Target, a transferrin-binding protein-like solute binding protein from Paracoccus: MGLLEDWENAPYTTVSQMPQTGTATYRGVAMYGEGEVLSSAEMQANFANDSISGRLHNFQAQNGTPISGEVAIRNGVITGAEYSATLAGQLSAAGERASVSGTAYGDFSGRQAEIVDGSISAQVETSYGTEYVSGEMILKR

Starting binder, a nanobody: QVQLVESGGGLVQAEGSLRLSCLVSGDIFSSAALGWYRQAPGKQREFVARIFRYGGIQYADSVRGRFTISKDNSKKTLYLQMGSLQPEDTAVYYCRLKAPGNYWGQGTQVTVSS

Co-folded model of the target and the binder:
């Protein structure tokens, strides 16, 4: 059973089901574009103060171009059973540095918020201009 | 109450096309993640395609480039346009809606003759 199947089978967490205390670490994967780039994803939630943060790392291009660097998931706020966060970081690929900024929005799934997902909207800025990138991530604790 | 009703299956020759529809009753269609799965005889149900809640789309590798998932929020209908069909695509196709609760349709048979 893969992570995506687990996410599909878990109902969205209701507001009354959301943990009210404690913390959780979620680990998973993100897919960008139509799968041209993948990454690892990690998020930490604190349910006592409704914060969430993390990072996108270990970027891998399907065309084999090496990618280095990380993108932080910052200033995340849990509202009900949803969250929003900002993205910021720097990547390097093919000798070109890129500044990354953006947002993530997502939901919790499972009766104890076992799974968190996210939709990523990002701007990637290089010396050649700005590229807009979308992604989807799924993480599990 | 949420109900999912698939339609559009049938018998088609190899290299042919079909369009599957899934009509969803209820107000949760536009705020749900939606997907198609299939199950061939004697095999486990497998993922085909999905639309994430915020619009992102994913396909299984075996159908990428041949199948297109889409939706029409006003008609509360999820679609799967299947092209370049092969005998290996023969299966019962199920639509799925992820919301508070898990919802599956009854399935529609697709048979691809060689």
């Amino acid at each position: 059973m893969g992570l995506l199947e687990d996410w599909e089978n878990a109902p969205y967490t209701t507001v009354s089901q959301m943990p009210q205390t404690g913390t959780a670490t979620y680990r998973g994967v993100a897919m960008y574009g139509e799968g041209e780039v993948l990454s690892s994803a990690e998020m930490q939630a604190n349910f006592a103060n409704d914060s969430i943060s993390g990072r996108l790392h270990n970027f891998q291009a399907q065309n084999g171009t090496p990618i280095s660097g990380e993108v932080a998931i910052r200033n995340g706020v849990i509202t009900g059973a949803e969250y929003s966060a900002t993205l910021a970081g720097q990547l390097s690929a093919a000798g070109e540095r890129a500044s990354v900024s953006g947002t993530a929005y997502g939901d919790f799934s499972g009766r104890q918020a076992e799974i968190v997902d996210g939709s990523i909207s990002a701007q990637v800025e290089t010396s050649y201009g700005t590229e807009y990138v979308s992604g989807e991530m799924i993480l599990k604790r | 109450q949420v109900q999912l009703v698939e339609s559009g299956g049938g018998l088609v020759q190899a290299e042919g096309s079909l369009r599957l529809s899934c009509l969803v009753s209820g107000d949760i269609f536009s705020s749900a993640a939606l997907g198609w799965y299939r199950q061939a005889p004697g095999k486990q149900r497998e993922f085909v395609a999905r639309i994430f809640r915020y619009g992102g789309i994913q396909y299984a590798d075996s159908v990428r480039g041949r199948f297109t998932i889409s939706k029409d929020n006003s008609k509360k209908t999820l679609y799967l346009q299947m092209g370049s069909l092969q005998p290996e695509d023969t299966a019962v196709y199920y639509c799925r809606l992820k919301a508070p609760g898990n919802y599956w349709g009854q399935g529609t048979q697709v048979t691809v003759s060689s």

The site on the target includes a helix carrying Trp7, Glu8 and Asn9, the loop through Pro11 and Tyr12, and strands bearing Glu82, Tyr105, Asp107 and Glu136. The nanobody meets it mainly through its CDR2 and CDR3 loops. Numbering is sequential along each chain, not by an antibody scheme, and every substitution is in the binder. All structures and binding outcomes here are computational predictions, not measured results.

## Leucine at 52

Phe52 in CDR2 rests against target Trp7 and Glu136. If we introduce p.Phe52Leu, should we expect the binder to improve? No, expect a decline. The model cannot place this variant reliably. Leucine is hydrophobic but probably fits tryptophan less well than a flat ring does.

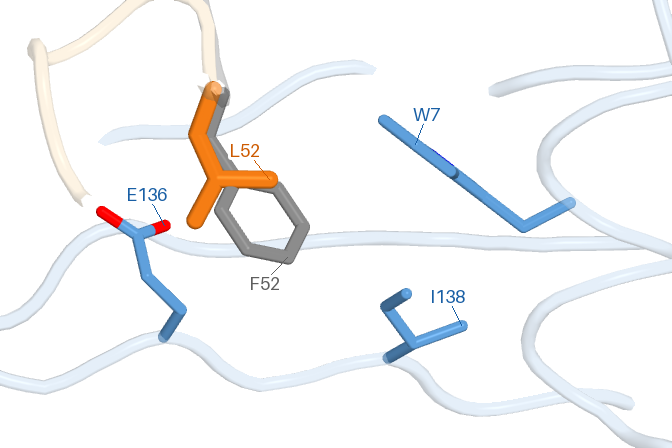
p.Phe52Leu overlaid on the earlier pose near Trp7 and Glu136, with the old side chain gray, the new one orange and target residues blue. The close-ups each come from a single predicted structure, whose polar contacts are dashed; only those that persist from model to model count as bonds in the text.

## Glutamate at 52

True or false: p.Phe52Glu, replacing the same ring, is predicted to weaken binding. True. Again no dependable pose emerges. Glutamate removes the aromatic surface and may be repelled by target Glu136.

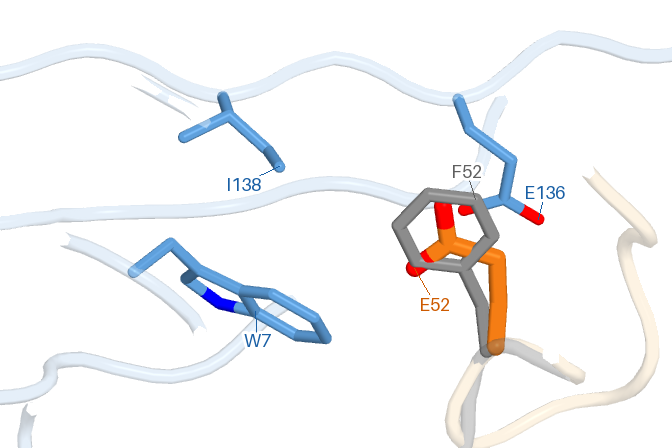
p.Phe52Glu overlaid on the earlier pose, near target Trp7 and Glu136.

## Valine at 102

Asn102 in CDR3 touches target Asn9 and hydrogen-bonds to its backbone. Would ordering p.Asn102Val give us a better binder? Yes, by prediction, and we keep it. Valine settles against target Pro11, a nonpolar pairing that may outweigh the lost bond. Elsewhere, binder Tyr54 gains contact with target Asp107, while binder Gly56 loses its backbone bond to Glu136.

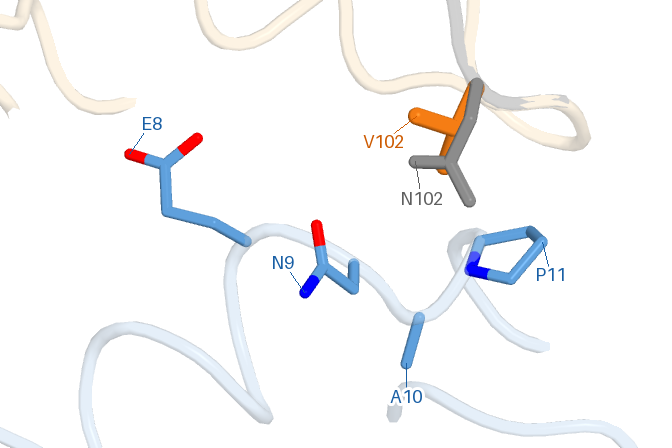
p.Asn102Val beside target Asn9 and Pro11.

## Glutamate at 98

Lys98 in CDR3 lies against target Trp7 and Tyr12, hydrogen-bonding to Ser109 and the backbone of Trp7 and Ala10. What is the predicted outcome of p.Lys98Glu? A large reduction, with no reliable pose. Glutamate cannot donate hydrogen bonds to backbone carbonyls, and its charge probably clashes with this acidic site.

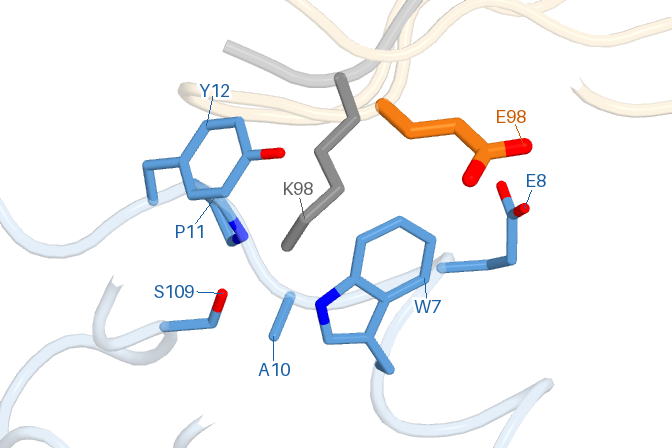
p.Lys98Glu overlaid on the earlier pose, near target Trp7, Ala10, Tyr12 and Ser109.

## Positions 54 and 99

Tyr54 in CDR2 covers target Tyr105, Gly106 and Asp107, hydrogen-bonding to the last. Ala99 in CDR3 bonds backbone to backbone with target Tyr12. Should we expect p.Tyr54Ser/p.Ala99Trp to help? No, expect a steep decline. The pose becomes uncertain. Either the lost ring at 54 or the added bulk at 99 could be responsible.

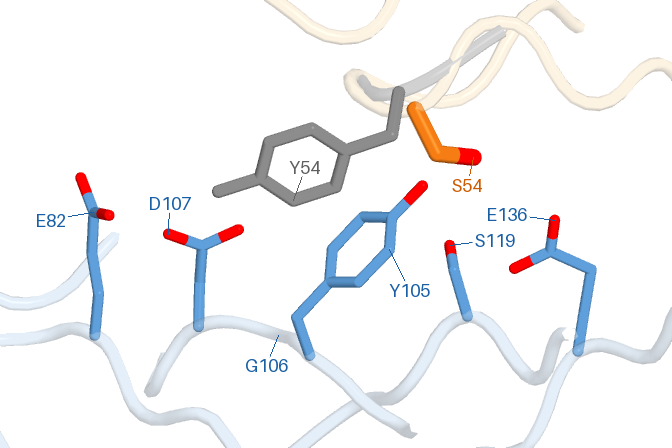
p.Tyr54Ser overlaid on the earlier pose, near target Tyr105 and Asp107.

## Positions 50 and 101

Arg50 in CDR2 forms a salt bridge with target Glu8, while Gly101 in CDR3 grazes target Pro11. True or false: p.Arg50Lys/p.Gly101Asn is predicted to bind less tightly. True, by a wide margin, and no convincing complex forms. Lysine keeps the charge but not arginine's reach, and asparagine may strain the loop. We cannot separate these effects.

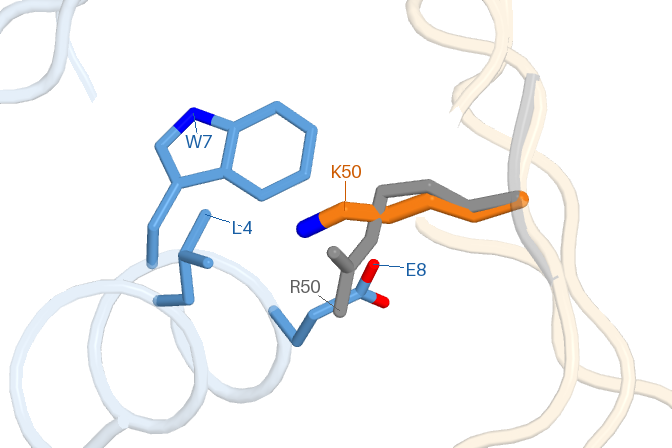
p.Arg50Lys overlaid on the earlier pose, near target Trp7 and Glu8.

## Positions 54 and 101

Would ordering p.Tyr54Ile/p.Gly101Tyr, replacing the ring at target Asp107 and the glycine by Pro11, give us a better binder? No, the prediction is much worse, with no settled pose. Isoleucine's side chain cannot hydrogen-bond and tyrosine may crowd CDR3, so either could be at fault.

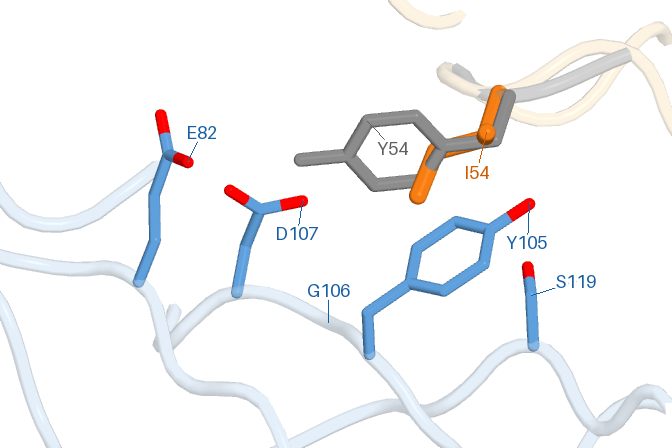
p.Tyr54Ile overlaid on the earlier pose, near target Tyr105 and Asp107.

## Histidine at 54

What is the predicted outcome of p.Tyr54His, a lone change to the residue covering target Tyr105 through Asp107? No meaningful shift, so tyrosine stays. Histidine keeps a hydrogen bond to Asp107 but loses the packing. New contacts, binder Ala33 with target Tyr12 and binder Arg50 with Trp7, may compensate.

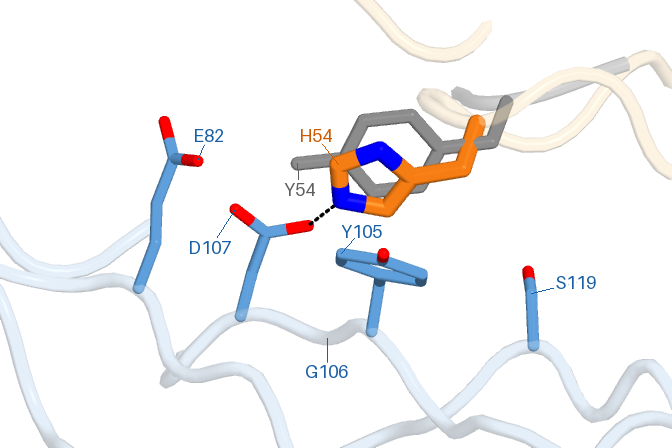
p.Tyr54His beside target Tyr105 and Asp107.

## Alanine at 56

Gly56 in CDR2 only brushes target Glu136. If we introduce p.Gly56Ala, should we expect improvement? No, expect little change, and glycine stays. The methyl group reaches Glu136, but so small a contact with a charged residue probably adds little.

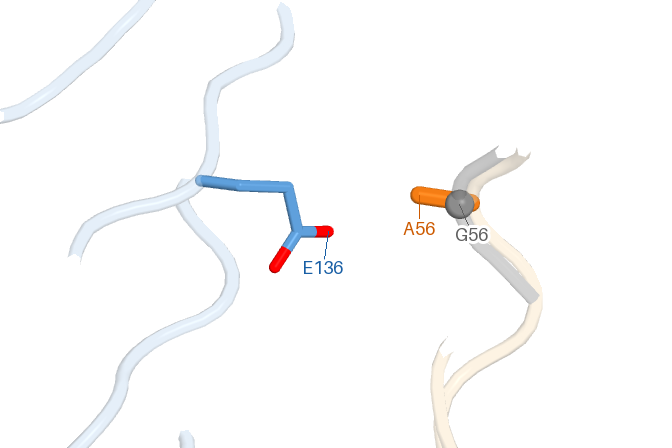
p.Gly56Ala beside target Glu136.

## Positions 53 and 96

Arg53 in CDR2 touches target Tyr12 and pairs with Asp107. Arg96 in CDR3 holds target Glu8 by a salt bridge and a bond to its backbone. True or false: p.Arg53Leu/p.Arg96Met is predicted to weaken binding. True. The pose shifts, leaving leucine on Tyr12 and methionine scarcely reaching Trp7, while binder Arg50 loses its packing against Glu8. The missing charge pairs are the likely cause, though their shares are unknown.

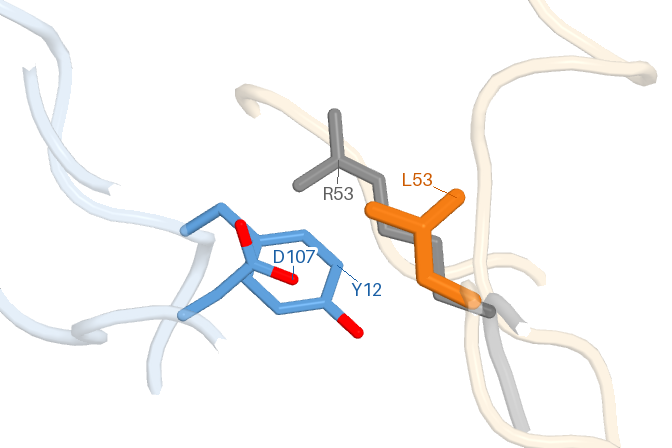
p.Arg53Leu beside target Tyr12 and Asp107.

## Leucine at 101

Gly101 makes only glancing contact with target Pro11. Would ordering p.Gly101Leu give us a better binder? No, a far worse one is predicted, and it cannot be placed with confidence. Every variant replacing this glycine has fared badly, suggesting that the loop needs its small size or backbone freedom.

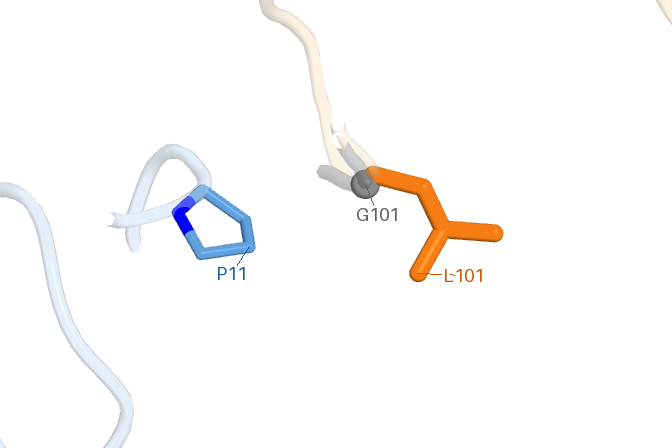
p.Gly101Leu beside target Pro11.

## Positions 52 and 100

Phe52 still lies on target Trp7 and Glu136, and Pro100 in CDR3 skims Pro11, Tyr12 and Thr14. What is the predicted outcome of p.Phe52Tyr/p.Pro100Asn? An improvement, and both carry forward. Tyrosine preserves the ring's contacts, asparagine just reaches Pro11, and binder Arg50 gains target Leu4 and Trp7. Closer packing around the helix may explain the gain, but neither substitution can be credited alone.

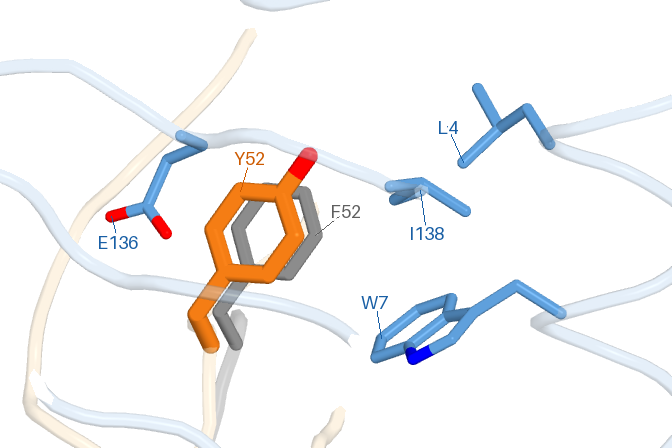
p.Phe52Tyr beside target Leu4, Trp7 and Glu136.

## Glycine at 99

Ala99 holds target Tyr12 through its backbone. If we introduce p.Ala99Gly, should we expect improvement? Yes, and it joins the best design so far. The same bond remains, so contacts do not explain the gain. Glycine may let the loop bend more comfortably.

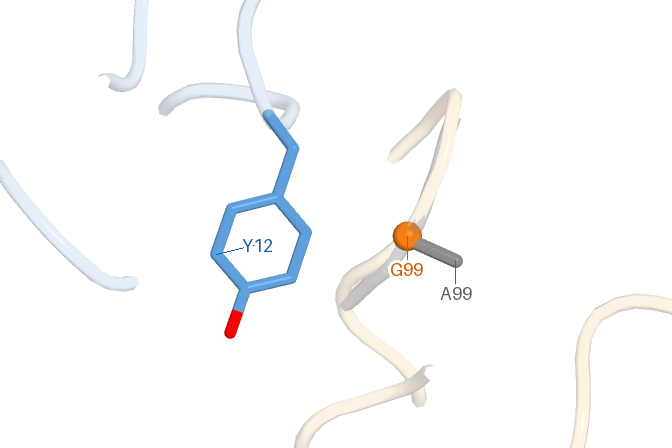
p.Ala99Gly beside target Tyr12.

## Leucine at 99

Gly99 now makes that bond to target Tyr12. True or false: p.Gly99Leu is predicted to bind less tightly. True, and by a lot. Yet the bond survives, and binder Ala33 gains contact with Tyr12. Contacts again give no explanation, but the results at 99, including the paired tryptophan, suggest that smaller is better.

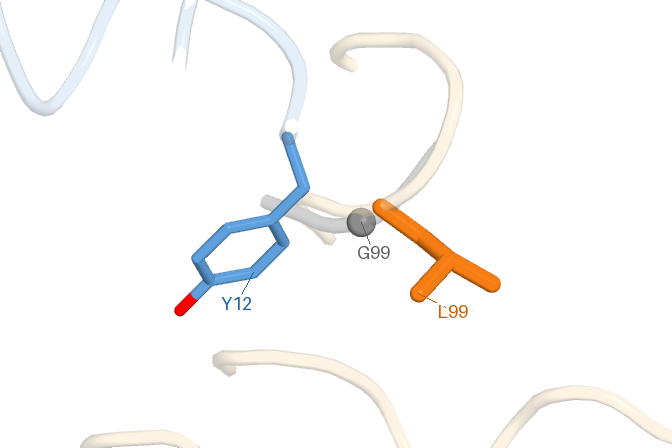
p.Gly99Leu beside target Tyr12.

## Aspartate at 52

Tyr52 sits against target Trp7 and Glu136. Would ordering p.Tyr52Asp give us a better binder? No, expect a much worse one. Aspartate keeps no lasting contact, binder Ala33 trades Trp7 for Tyr12, and binder Tyr54 loses target Gly106 and Ser119. Taken with leucine and glutamate, this suggests that an aromatic ring here steadies neighboring contacts too.

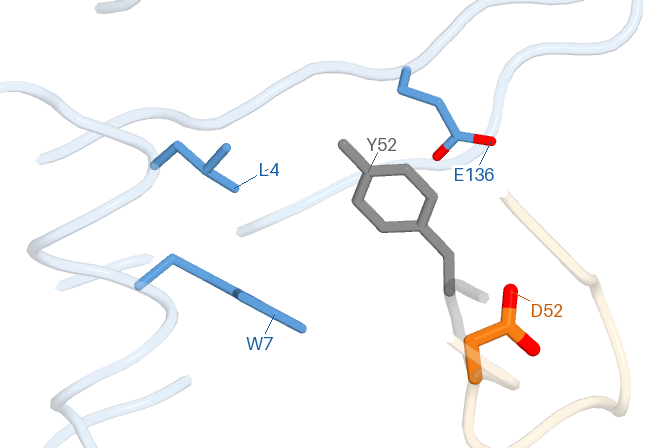
p.Tyr52Asp beside target Trp7 and Glu136.

## Positions 31 and 100

Ser31 in CDR1 lightly touches target Tyr12, as Asn100 does Pro11. What is the predicted outcome of p.Ser31Ile/p.Asn100Pro? An improvement, and we keep both. Ile31 hydrogen-bonds to Tyr12 through its backbone, and the restored proline packs against Tyr12. Binder Arg53 leaves Tyr12 and regains a salt bridge with target Glu82, while binder Tyr54 loses Gly106 and its bond to Asp107. A better hold on Tyr12 may be the reason, though neither substitution is isolated.

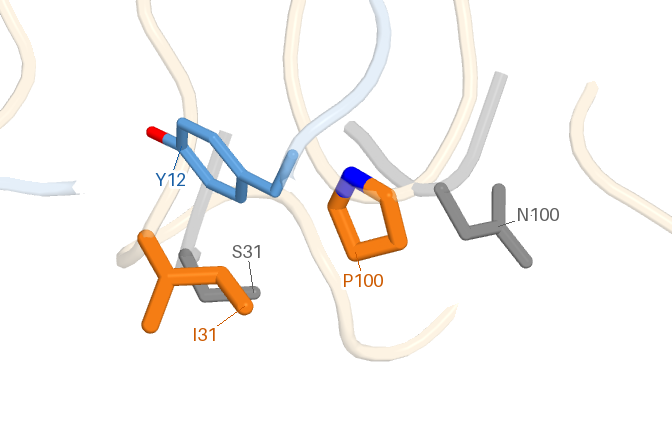
p.Ser31Ile/p.Asn100Pro beside target Tyr12.

## Glutamate at 50

Arg50 now lies along target Leu4, Trp7 and Glu8, keeping its salt bridge. If we introduce p.Arg50Glu, should we expect improvement? No, expect a sharp decline. No credible pose remains, probably because attraction to Glu8 turns into repulsion.

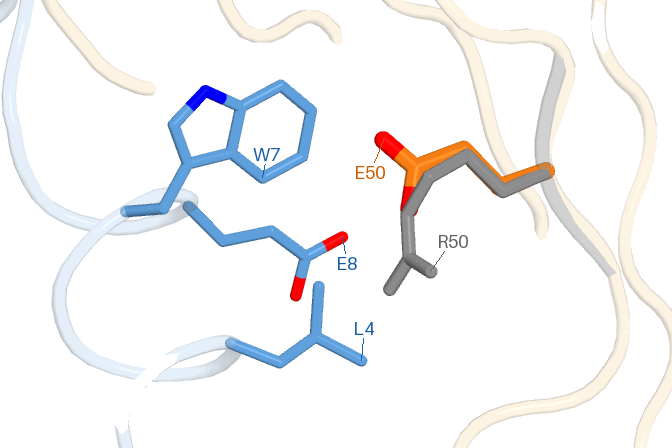
p.Arg50Glu overlaid on the earlier pose, near target Leu4, Trp7 and Glu8.

## Positions 32 and 54

Ala32 in CDR1 grazes target Tyr12, and Tyr54 rests on Tyr105 and Ser119. True or false: p.Ala32Lys/p.Tyr54Trp is predicted to weaken binding. True, greatly, and the pose is unresolved. Both side chains grow, so either might crowd the interface.

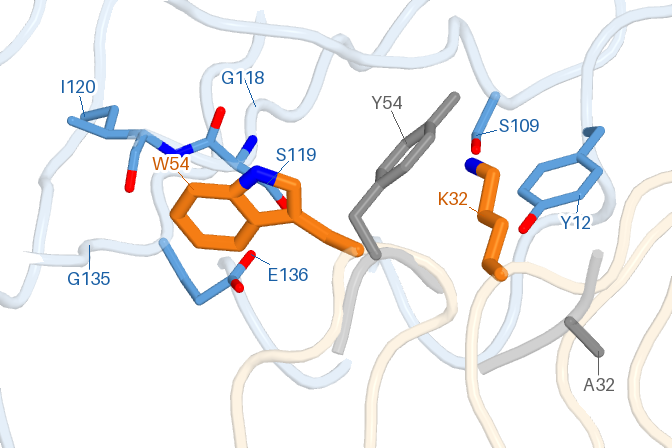
p.Ala32Lys/p.Tyr54Trp overlaid on the earlier pose, near target Tyr12, Ser119 and Glu136.

## What the target wants

The best design overall carries p.Ser31Ile/p.Phe52Tyr/p.Ala99Gly/p.Asn102Val. It is predicted to bind far better than the start, with a confidently modelled interface.

Final sequence: QVQLVESGGGLVQAEGSLRLSCLVSGDIFSIAALGWYRQAPGKQREFVARIYRYGGIQYADSVRGRFTISKDNSKKTLYLQMGSLQPEDTAVYYCRLKGPGVYWGQGTQVTVSS

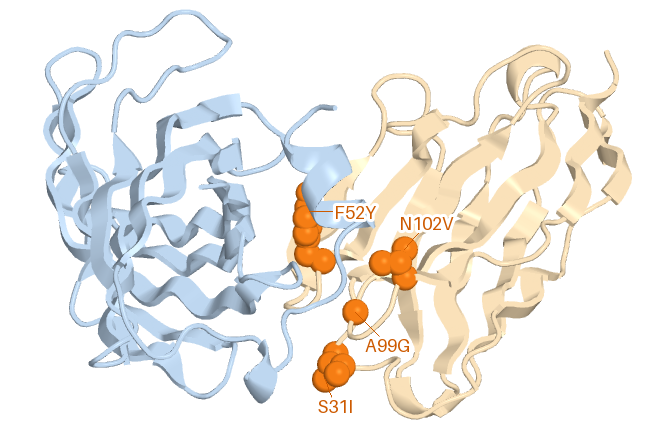
The final complex, with the target pale blue, the binder pale orange and side chains that differ from the start as orange spheres.

The predictions favor positive side chains facing this acidic site: binder Arg50 and Arg96 at target Glu8, Arg53 at Glu82 and Asp107, and Lys98 bonding to Ser109 and the backbone of Trp7 and Ala10. The evidence is clearest at 50 and 98, since 53 and 96 change only together.

They also favor an aromatic ring at binder position 52 against target Trp7, tyrosine or histidine at 54 near Asp107, and a small hydrophobic residue at 102 on Pro11. Target Tyr12 is held by the binder's backbone at 31 and 99 and by Pro100, although Ile31 and Pro100 earn their place only as a pair. Glycine is preferred at 99 and 101.

On these predictions, avoid acidic side chains at 50, 52 and 98, removing the ring at 52, stripping the charges from both 53 and 96, and adding bulk at 99 or 101.